Interviewer: The starting design is a 73-residue minibinder against a peptidase inhibitor family I36 protein from Streptosporangiaceae.

The target sequence is: MNRFTRWAALTAAAVTVSTGLAMPASAATAPATQATTARDGFVCPLIAAVCAFSQPGGVGRRVILVNGRARIVPPLRSAANNSAEFWCFYSEPGFRGERREVSAGETVEDFGFAVNSAKPGLCSEQ

The starting binder is: MSPEMERLVERFVNILMKYQDFVAQGKKGAEAEAIIASYIQQMKEVLKEMEKYLDEENRKAYLFLKNHVEKLQ

A model of the two together, with the target as the first chain:
């Protein structure tokens, strides 16, 4: 409900840069030049809409979804459902193929397939 | 959605995020009010450009963004 607080929390995620690079493997040495992209996932406006991305982890091209889209370009790999509705995401254009239902407030780090269409509502009611 | 409309939505979202960042700082006074008004005007200008590319597919998204800006005033 507090849109500015969600936004601020995303900004605070940058504080974990040193721990994120060090924690997965103490033997993993992050190159000095790798600091540019690994920590900035799911940077979204504070509006009640789906905030989706062309790559897993909320990175790449950002696409804001307000209403159903029978063809999404570029295809999506991750999303934060910041809307108040369930959304159904589909692998093929025209609301066909593999599908994933995403609850209001849920974030999907990786759909496991390329999403080419999506619309509000439960997948079961399609 | 046409490529032109997609680029305009992206521009709108970028301005909206700058606006939201600035408002979150909690600054007050005439200078802060002028900066806020400038962001709102920039969003309104992008909305006006979007009108050139409206179609049946994107009209609902346009109205959603327009209504959001109207609530900021």
């Amino acid at each position: 409900m507090n849109r500015f607080t969600r936004w601020a929390a995303l900004t605070a995620a940058a504080v974990t840069v040193s721990t994120g690079l060090a924690m997965p493997a103490s033997a993993a040495t992050a190159p000095a030049t790798q600091a540019t992209t690994a920590r900035d996932g799911f940077v979204c406006p504070l509006i009640a809409a789906v905030c989706a991305f062309s790559q897993p982890g909320g990175v790449g091209r950002r696409v804001i979804l307000v209403n159903g889209r029978a063809r999404i370009v570029p295809p999506l790999r991750s999303a934060a459902n910041n809307s108040a509705e369930f959304w159904c995401f589909y692998s093929e254009p025209g609301f066909r193929g593999e599908r994933r239902e995403v609850s209001a407030g849920e974030t999907v780090e990786d759909f496991g397939f390329a999403v080419n269409s999506a619309k509000p509502g439960l997948c079961s009611e399609q | 959605m046409s490529p032109e409309m997609e680029r305009l939505v992206e521009r709108f979202v970028n301005i909206l995020m700058k606006y939201q960042d600035f408002v979150a700082q909690g600054k007050k006074g005439a200078e802060a009010e002028a900066i806020i008004a400038s962001y709102i005007q920039q969003m309104k200008e992008v909305l006006k450009e979007m009108e050139k590319y409206l179609d049946e597919e994107n009209r609902k998204a346009y109205l959603f963004l327009k209504n959001h800006v109207e609530k900021l005033q």

How does it sit?

Designer: The structures and binding outcomes here are all predictions, with no measurements behind them. The binder uses helices 1 and 3. On helix 1, Glu6 and Glu10 form salt bridges with target Arg61, Glu6 also pairs with target Arg69, and Asn14 hydrogen-bonds to target Arg62. Binder Val13, Leu16, Met17 and Gln20 follow the target's hydrophobic loop from Val43 to Ile47. On helix 3, Ala61, Phe64 and His68 together cover target Ile47 to Ala49 and Val66, while Glu57 and Lys60 meet target Asn67.

Interviewer: That is our parent sequence, meaning the best design so far. Does a candidate with E10Y and D21T retain, exceed or fall short of its binding?

Designer: It is predicted to fall far short. Binder Asp21 has no stable partner here, but replacing Glu10 removes the charge that pairs with target Arg61. That may be the larger cost, though the candidate gives no reliable bound structure to inspect.

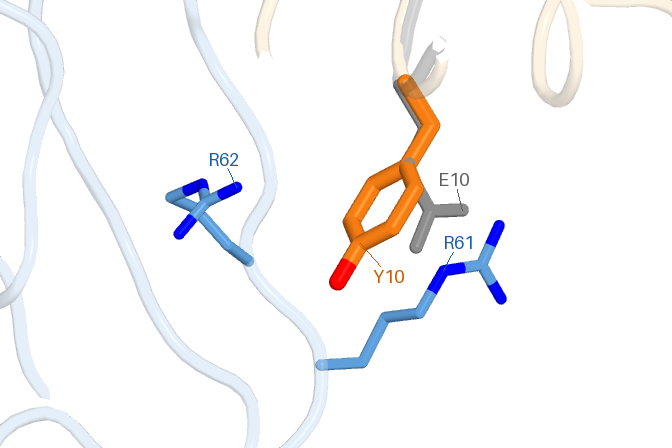
E10Y overlaid on the parent's pose near target Arg61 and Arg62, with the old side chain gray, the new one orange and target residues blue. Dashes in these pictures mark polar contacts in a single prediction; a bond that most other predictions lack is treated as absent in the text.

Interviewer: What do V9N and A61L do to complex formation?

Designer: It is predicted to be strongly favoured, and this becomes the parent sequence. Binder Val9 makes no lasting contact, whereas Asn9 rests against target Val63 and hydrogen-bonds to the backbone of Ile64, both in a strand. On helix 3, Leu61 keeps alanine's contact with target Val66 and also reaches Ile64. Binder Glu10 and Val13 gain packing too. An amide suits an exposed backbone and leucine suits a hydrophobic patch, so either edit could contribute.

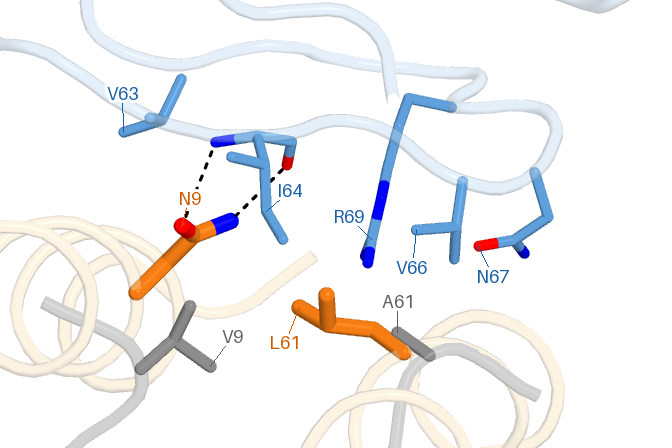
A61L and V9N beside target Val63, Ile64 and Val66.

Interviewer: Would E10N with K60L leave binding unaffected?

Designer: No, predicted binding drops sharply, and the binder has no dependable placement. In the parent sequence, Glu10 pairs with target Arg61 and Lys60 lies against target Asn67. A short, neutral asparagine cannot keep that salt bridge, and leucine may suit a polar neighbour poorly.

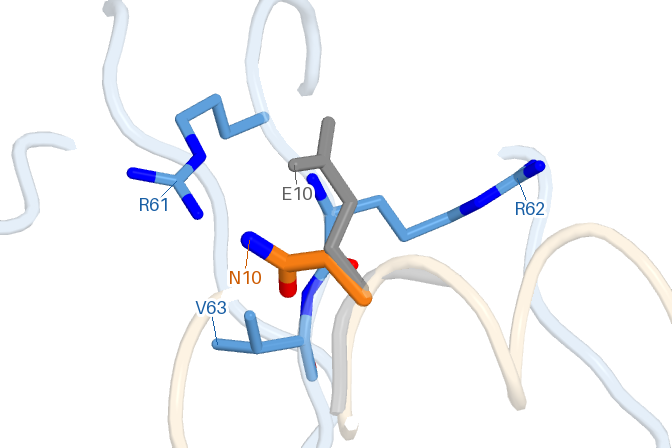
E10N overlaid on the parent's pose near target Arg61, Arg62 and Val63.

Interviewer: Would you estimate that E10W with F64W improves, impairs or maintains binding?

Designer: It likely impairs it severely, as no convincing complex is predicted. Binder Phe64 nestles among target Ile47, Ala49, Ile64 and Val66, where tryptophan may be too bulky. The Glu10 charge goes as well, so the blame cannot be assigned.

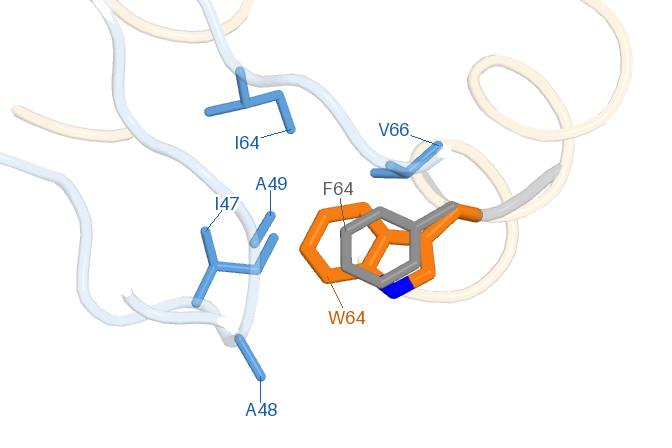
F64W overlaid on the parent's pose among target Ile47, Ala49, Ile64 and Val66.

Interviewer: How does a candidate with E6M, L16F and L61F compare with the parent sequence?

Designer: Its predicted binding falls far short, with no trustworthy bound arrangement. Binder Glu6 only grazes the target in the parent sequence, but Leu16 touches target Pro45, and Leu61 touches target Ile64 and Val66. Rigid aromatic rings might crowd sites that leucines already fill.

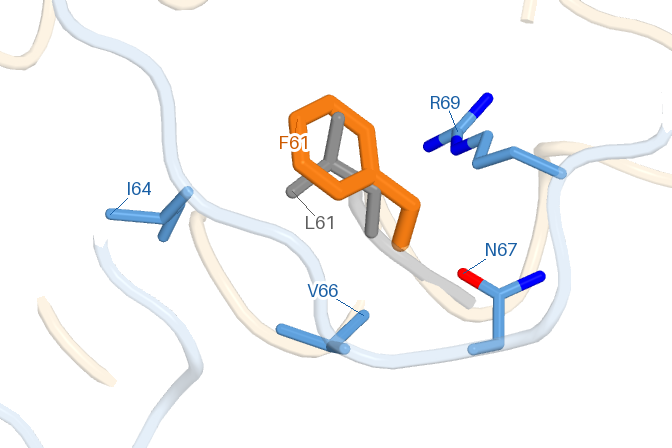
L61F overlaid on the parent's pose near target Ile64 and Val66.

Interviewer: What is the forecast for complex formation with L61D and H68I?

Designer: It is predicted to be heavily disfavoured, and no clear binding mode emerges. Aspartate would put a charge where binder Leu61 meets hydrophobic target Ile64 and Val66, and burying an unpaired charge is usually costly. Replacing binder His68, which leans on target Ile47, may also matter.

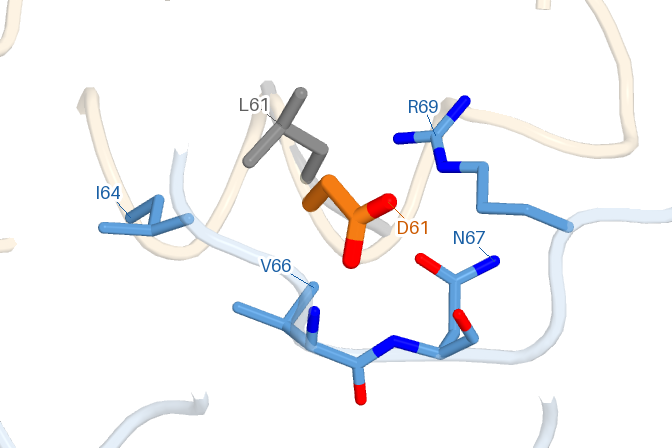
L61D overlaid on the parent's pose near target Ile64, Val66 and Asn67.

Interviewer: Is it true that V13W and Q20M would leave binding unchanged?

Designer: No, it is expected to drop steeply, and the complex cannot be modelled reliably. Binder Val13 is surrounded by target Pro45, Arg62, Val63 and Ile64, which probably leaves little room for tryptophan. Methionine also cannot reproduce the hydrogen bond from binder Gln20 to the backbone of target Leu46.

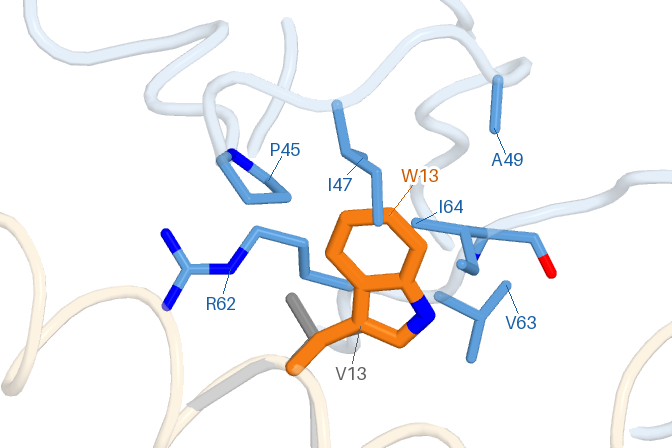
V13W overlaid on the parent's pose among target Pro45, Arg62, Val63 and Ile64.

Interviewer: What is your estimate for N14D with M17I?

Designer: They improve predicted binding, and both enter the parent sequence. Binder Asn14's hydrogen bond to target Arg62 becomes a salt bridge from Asp14, adding charge at almost the same size. Ile17 keeps methionine's contacts with target Val43, Cys44 and Pro45 and adds Arg62. Either could explain the gain, which comes despite binder Glu57 losing touch with target Gly68.

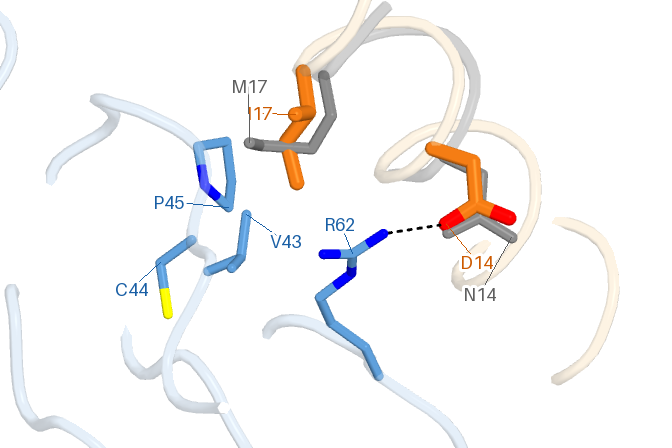
M17I and N14D beside target Val43, Cys44, Pro45 and Arg62.

Interviewer: Does a candidate with E6D, D55N and H68Q match, exceed or fall short of that parent sequence?

Designer: It falls short in the prediction. Asp6 gains a salt bridge with target Arg69, where Glu6 only skims the surface. Binder position 55, in a loop, still has no regular partner, and Gln68 keeps histidine's contact with target Ile47. Elsewhere, binder Leu16 gains target Ile47, but Asn9 loses target Val63, Leu61 loses target Ile64, and the Glu57 backbone loses its hydrogen bond to target Asn67. Those losses may outweigh the gains.

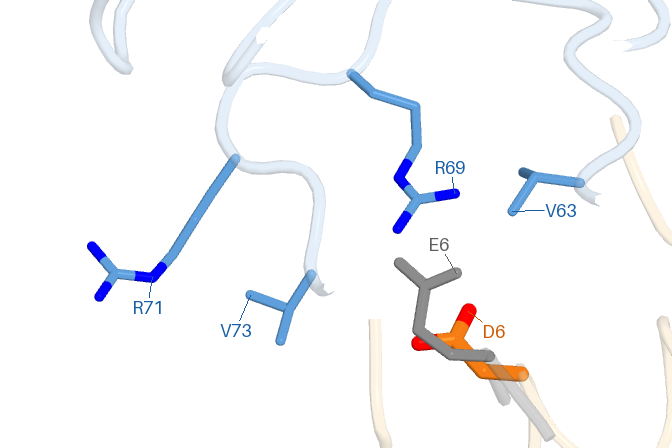
E6D near target Val63, Arg69, Arg71 and Val73.

Interviewer: How would E6D, V13S and L65F affect complex formation?

Designer: It is predicted to be favoured, and all three are carried forward. Asp6 again pairs with target Arg69. Ser13 keeps valine's contacts with target Pro45 and Ile64, and trades packing against Arg62 and Val63 for a hydrogen bond to Arg62. Phe65, like the leucine before it, touches target Ile64.

Binder Glu10 gains a hydrogen bond to the backbone of target Arg62. Binder Asn9 and Leu16 gain packing, while Ile17, Leu61 and Phe64 lose some. A smaller residue at 13 may let helix 1 settle against the strand, but no candidate isolates that edit.

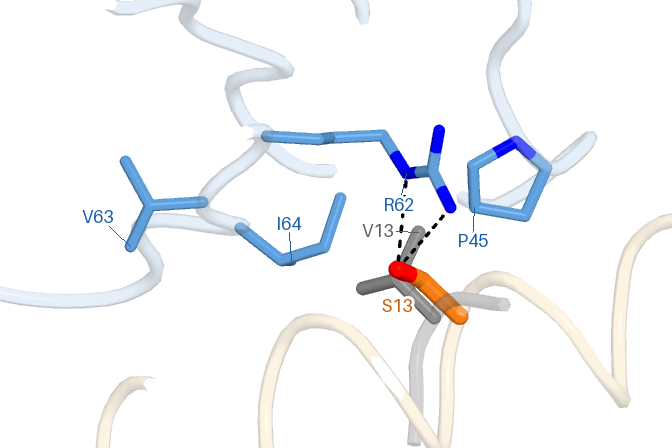
V13S among target Pro45, Arg62, Val63 and Ile64.

Interviewer: Would binding be unaffected by S13A and D21N?

Designer: Yes, essentially unaffected in the prediction, so the parent sequence stays. Ala13 still touches target Ile64 but loses Pro45 and the hydrogen bond to Arg62. Asn21 gives up the salt bridge that Asp21 now makes with target Arg3. Binder Glu10 loses its backbone bond and Asn9 some packing, while Ile17 regains target Arg62. The contacts don't readily explain so little change, and those polar links may be dispensable.

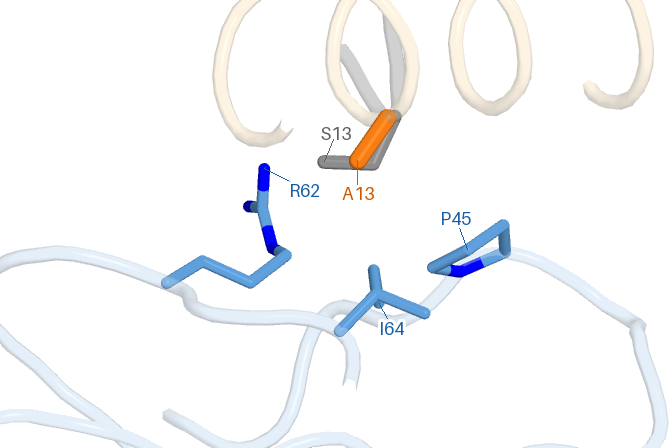
S13A beside target Pro45, Arg62 and Ile64.

Interviewer: Do R7E, D14A and I17G improve, impair or maintain binding?

Designer: They are expected to impair it greatly. Binder position 7 only brushes target Arg61 with either charge. Ala14 loses the salt bridge to target Arg62, and Gly17 hardly reaches target Pro45, where isoleucine covers Val43 through Pro45. Binder Glu10 also loses its backbone bond. Stripping neighbouring anchors is the probable cause, and glycine may loosen the helix too.

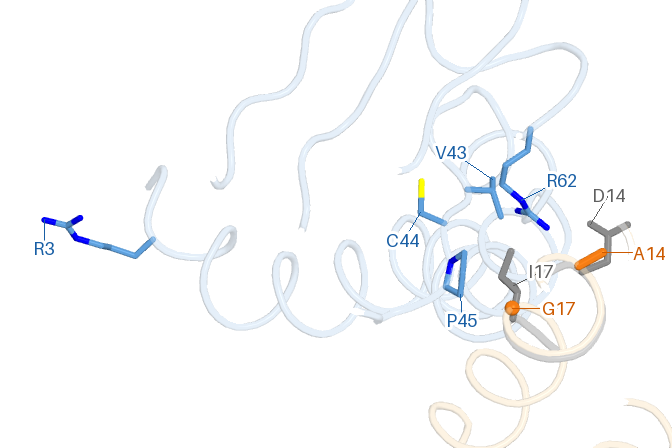
I17G and D14A near target Val43, Cys44, Pro45 and Arg62.

Interviewer: Where does N9D with D14E stand against the parent sequence?

Designer: Far short, by predicted binding. Asp9 pairs with target Arg69, giving up asparagine's hold on target Val63 and the Ile64 backbone. Glu14 keeps aspartate's charge but is longer, and it loses target Arg62. Binder Glu10 and Glu57 also lose hydrogen bonds, although Ile17 gains a contact. Placement seems to matter more than simply offering acids to arginines.

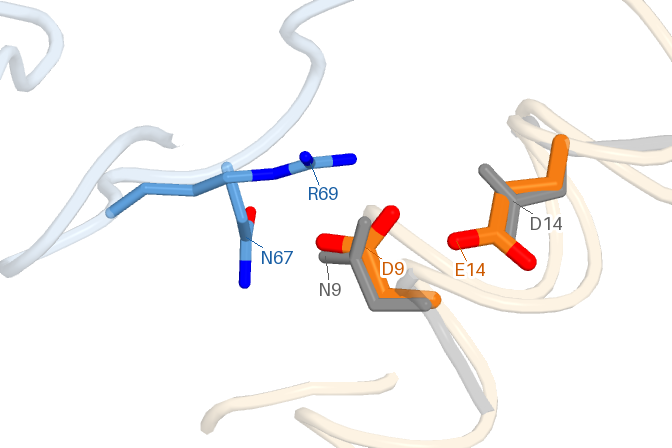
N9D and D14E, with the parent binder overlaid on the candidate's pose and target Asn67 and Arg69 drawn.

Interviewer: What do you predict for complex formation with D14E, I17L and E57L?

Designer: It is computed to be strongly disfavoured, leaving no credible bound structure. The edits lengthen the acid paired with target Arg62, reshape the side chain over target Val43 to Pro45, and replace binder Glu57, whose backbone bonds to target Asn67. Both candidates carrying D14E fare badly, which casts suspicion on it without isolating it.

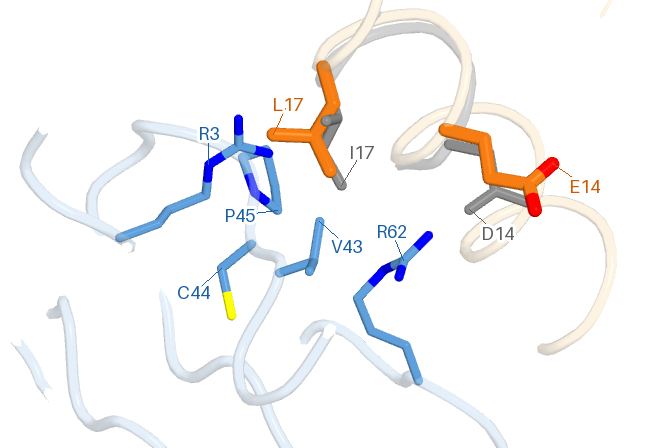
I17L and D14E overlaid on the parent's pose near target Val43, Pro45 and Arg62.

Interviewer: Is it true that E10K with S13Y would make no difference?

Designer: No, predicted binding drops a long way, and the binder's position becomes uncertain. Lysine would face target Arg61 with a like charge in place of a salt bridge. Tyrosine probably overfills serine's space between target Pro45 and Ile64.

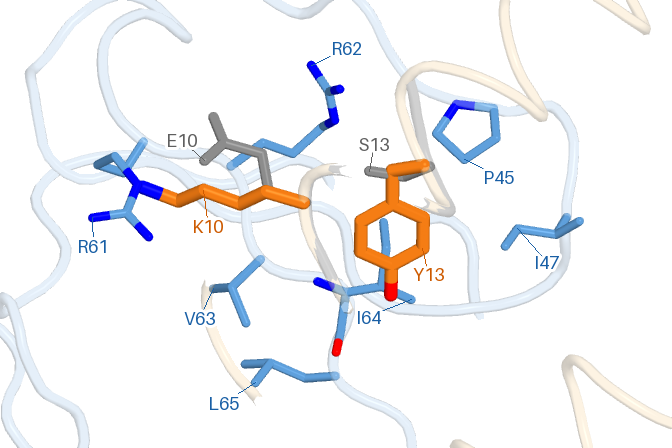
S13Y and E10K overlaid on the parent's pose near target Pro45, Arg61, Arg62 and Ile64.

Interviewer: What is your estimate for E10W with L16V?

Designer: They likely impair binding, though a complex is still predicted. Trp10 lies against target Arg61 and Arg62 but lacks glutamate's salt bridge and backbone hydrogen bond. The shorter Val16 keeps target Pro45 and loses Ile47, and binder Asn9 loses target Val63. The ring's packing apparently cannot repay these losses.

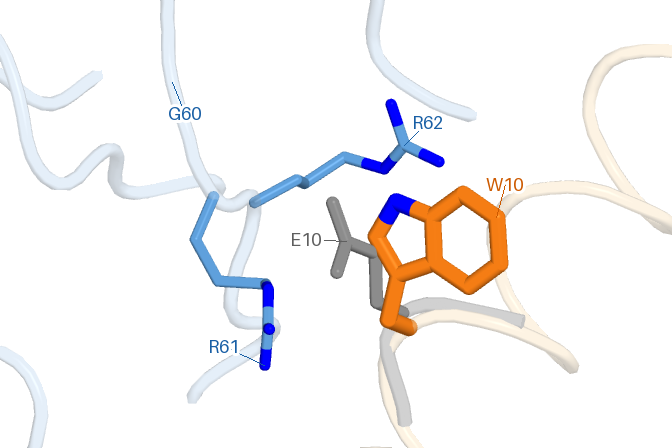
E10W beside target Gly60, Arg61 and Arg62.

Interviewer: Which design comes out best overall?

Designer: The one carrying E6D, V9N, V13S, N14D, M17I, A61L and L65F. It is predicted to bind far better than the start, with a confidently modelled interface.

Its sequence is: MSPEMDRLNERFSDILIKYQDFVAQGKKGAEAEAIIASYIQQMKEVLKEMEKYLDEENRKLYLFFKNHVEKLQ

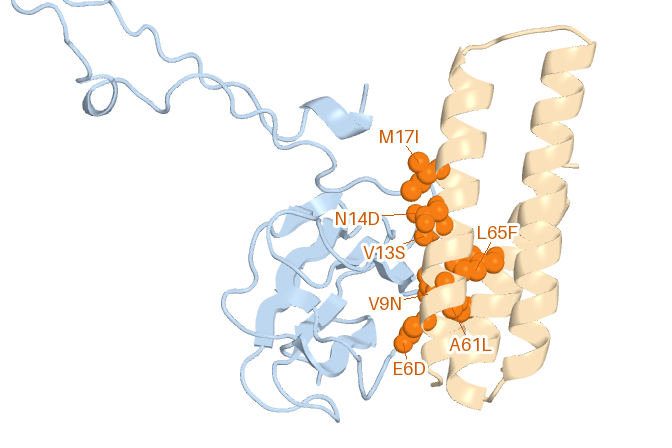
The whole final complex, with the target pale blue, the binder pale orange and side chains that differ from the start as orange spheres.

Interviewer: What does this target want from a binder?

Designer: The edits come in groups, so preferences at single positions are inferences. Along target Arg61 to Ile64, the predictions favour precisely placed polar groups on binder helix 1: asparagine at 9 for the strand backbone, glutamate at 10 for Arg61, and aspartate at 14 for Arg62. Binder position 13 suits something small, such as serine or alanine. Binder Asp6 can reach target Arg69, though that bridge does not guarantee a gain.

Over target Val43 to Ile47, they favour binder Leu16 and Ile17, with Gln20 bonding to the loop's backbone. On helix 3, hydrophobic Leu61, Phe64 and Phe65, along with His68, cover target Ile47, Ala49, Ile64 and Val66.

They disfavour candidates that remove the binder's acid at 10, lengthen or remove the one at 14, put a charge at 9 or 61, or cut back the side chains at 16 or 17. Large rings at 13, 16 or 61, and tryptophan at 64, likewise appear only in candidates predicted to bind much worse.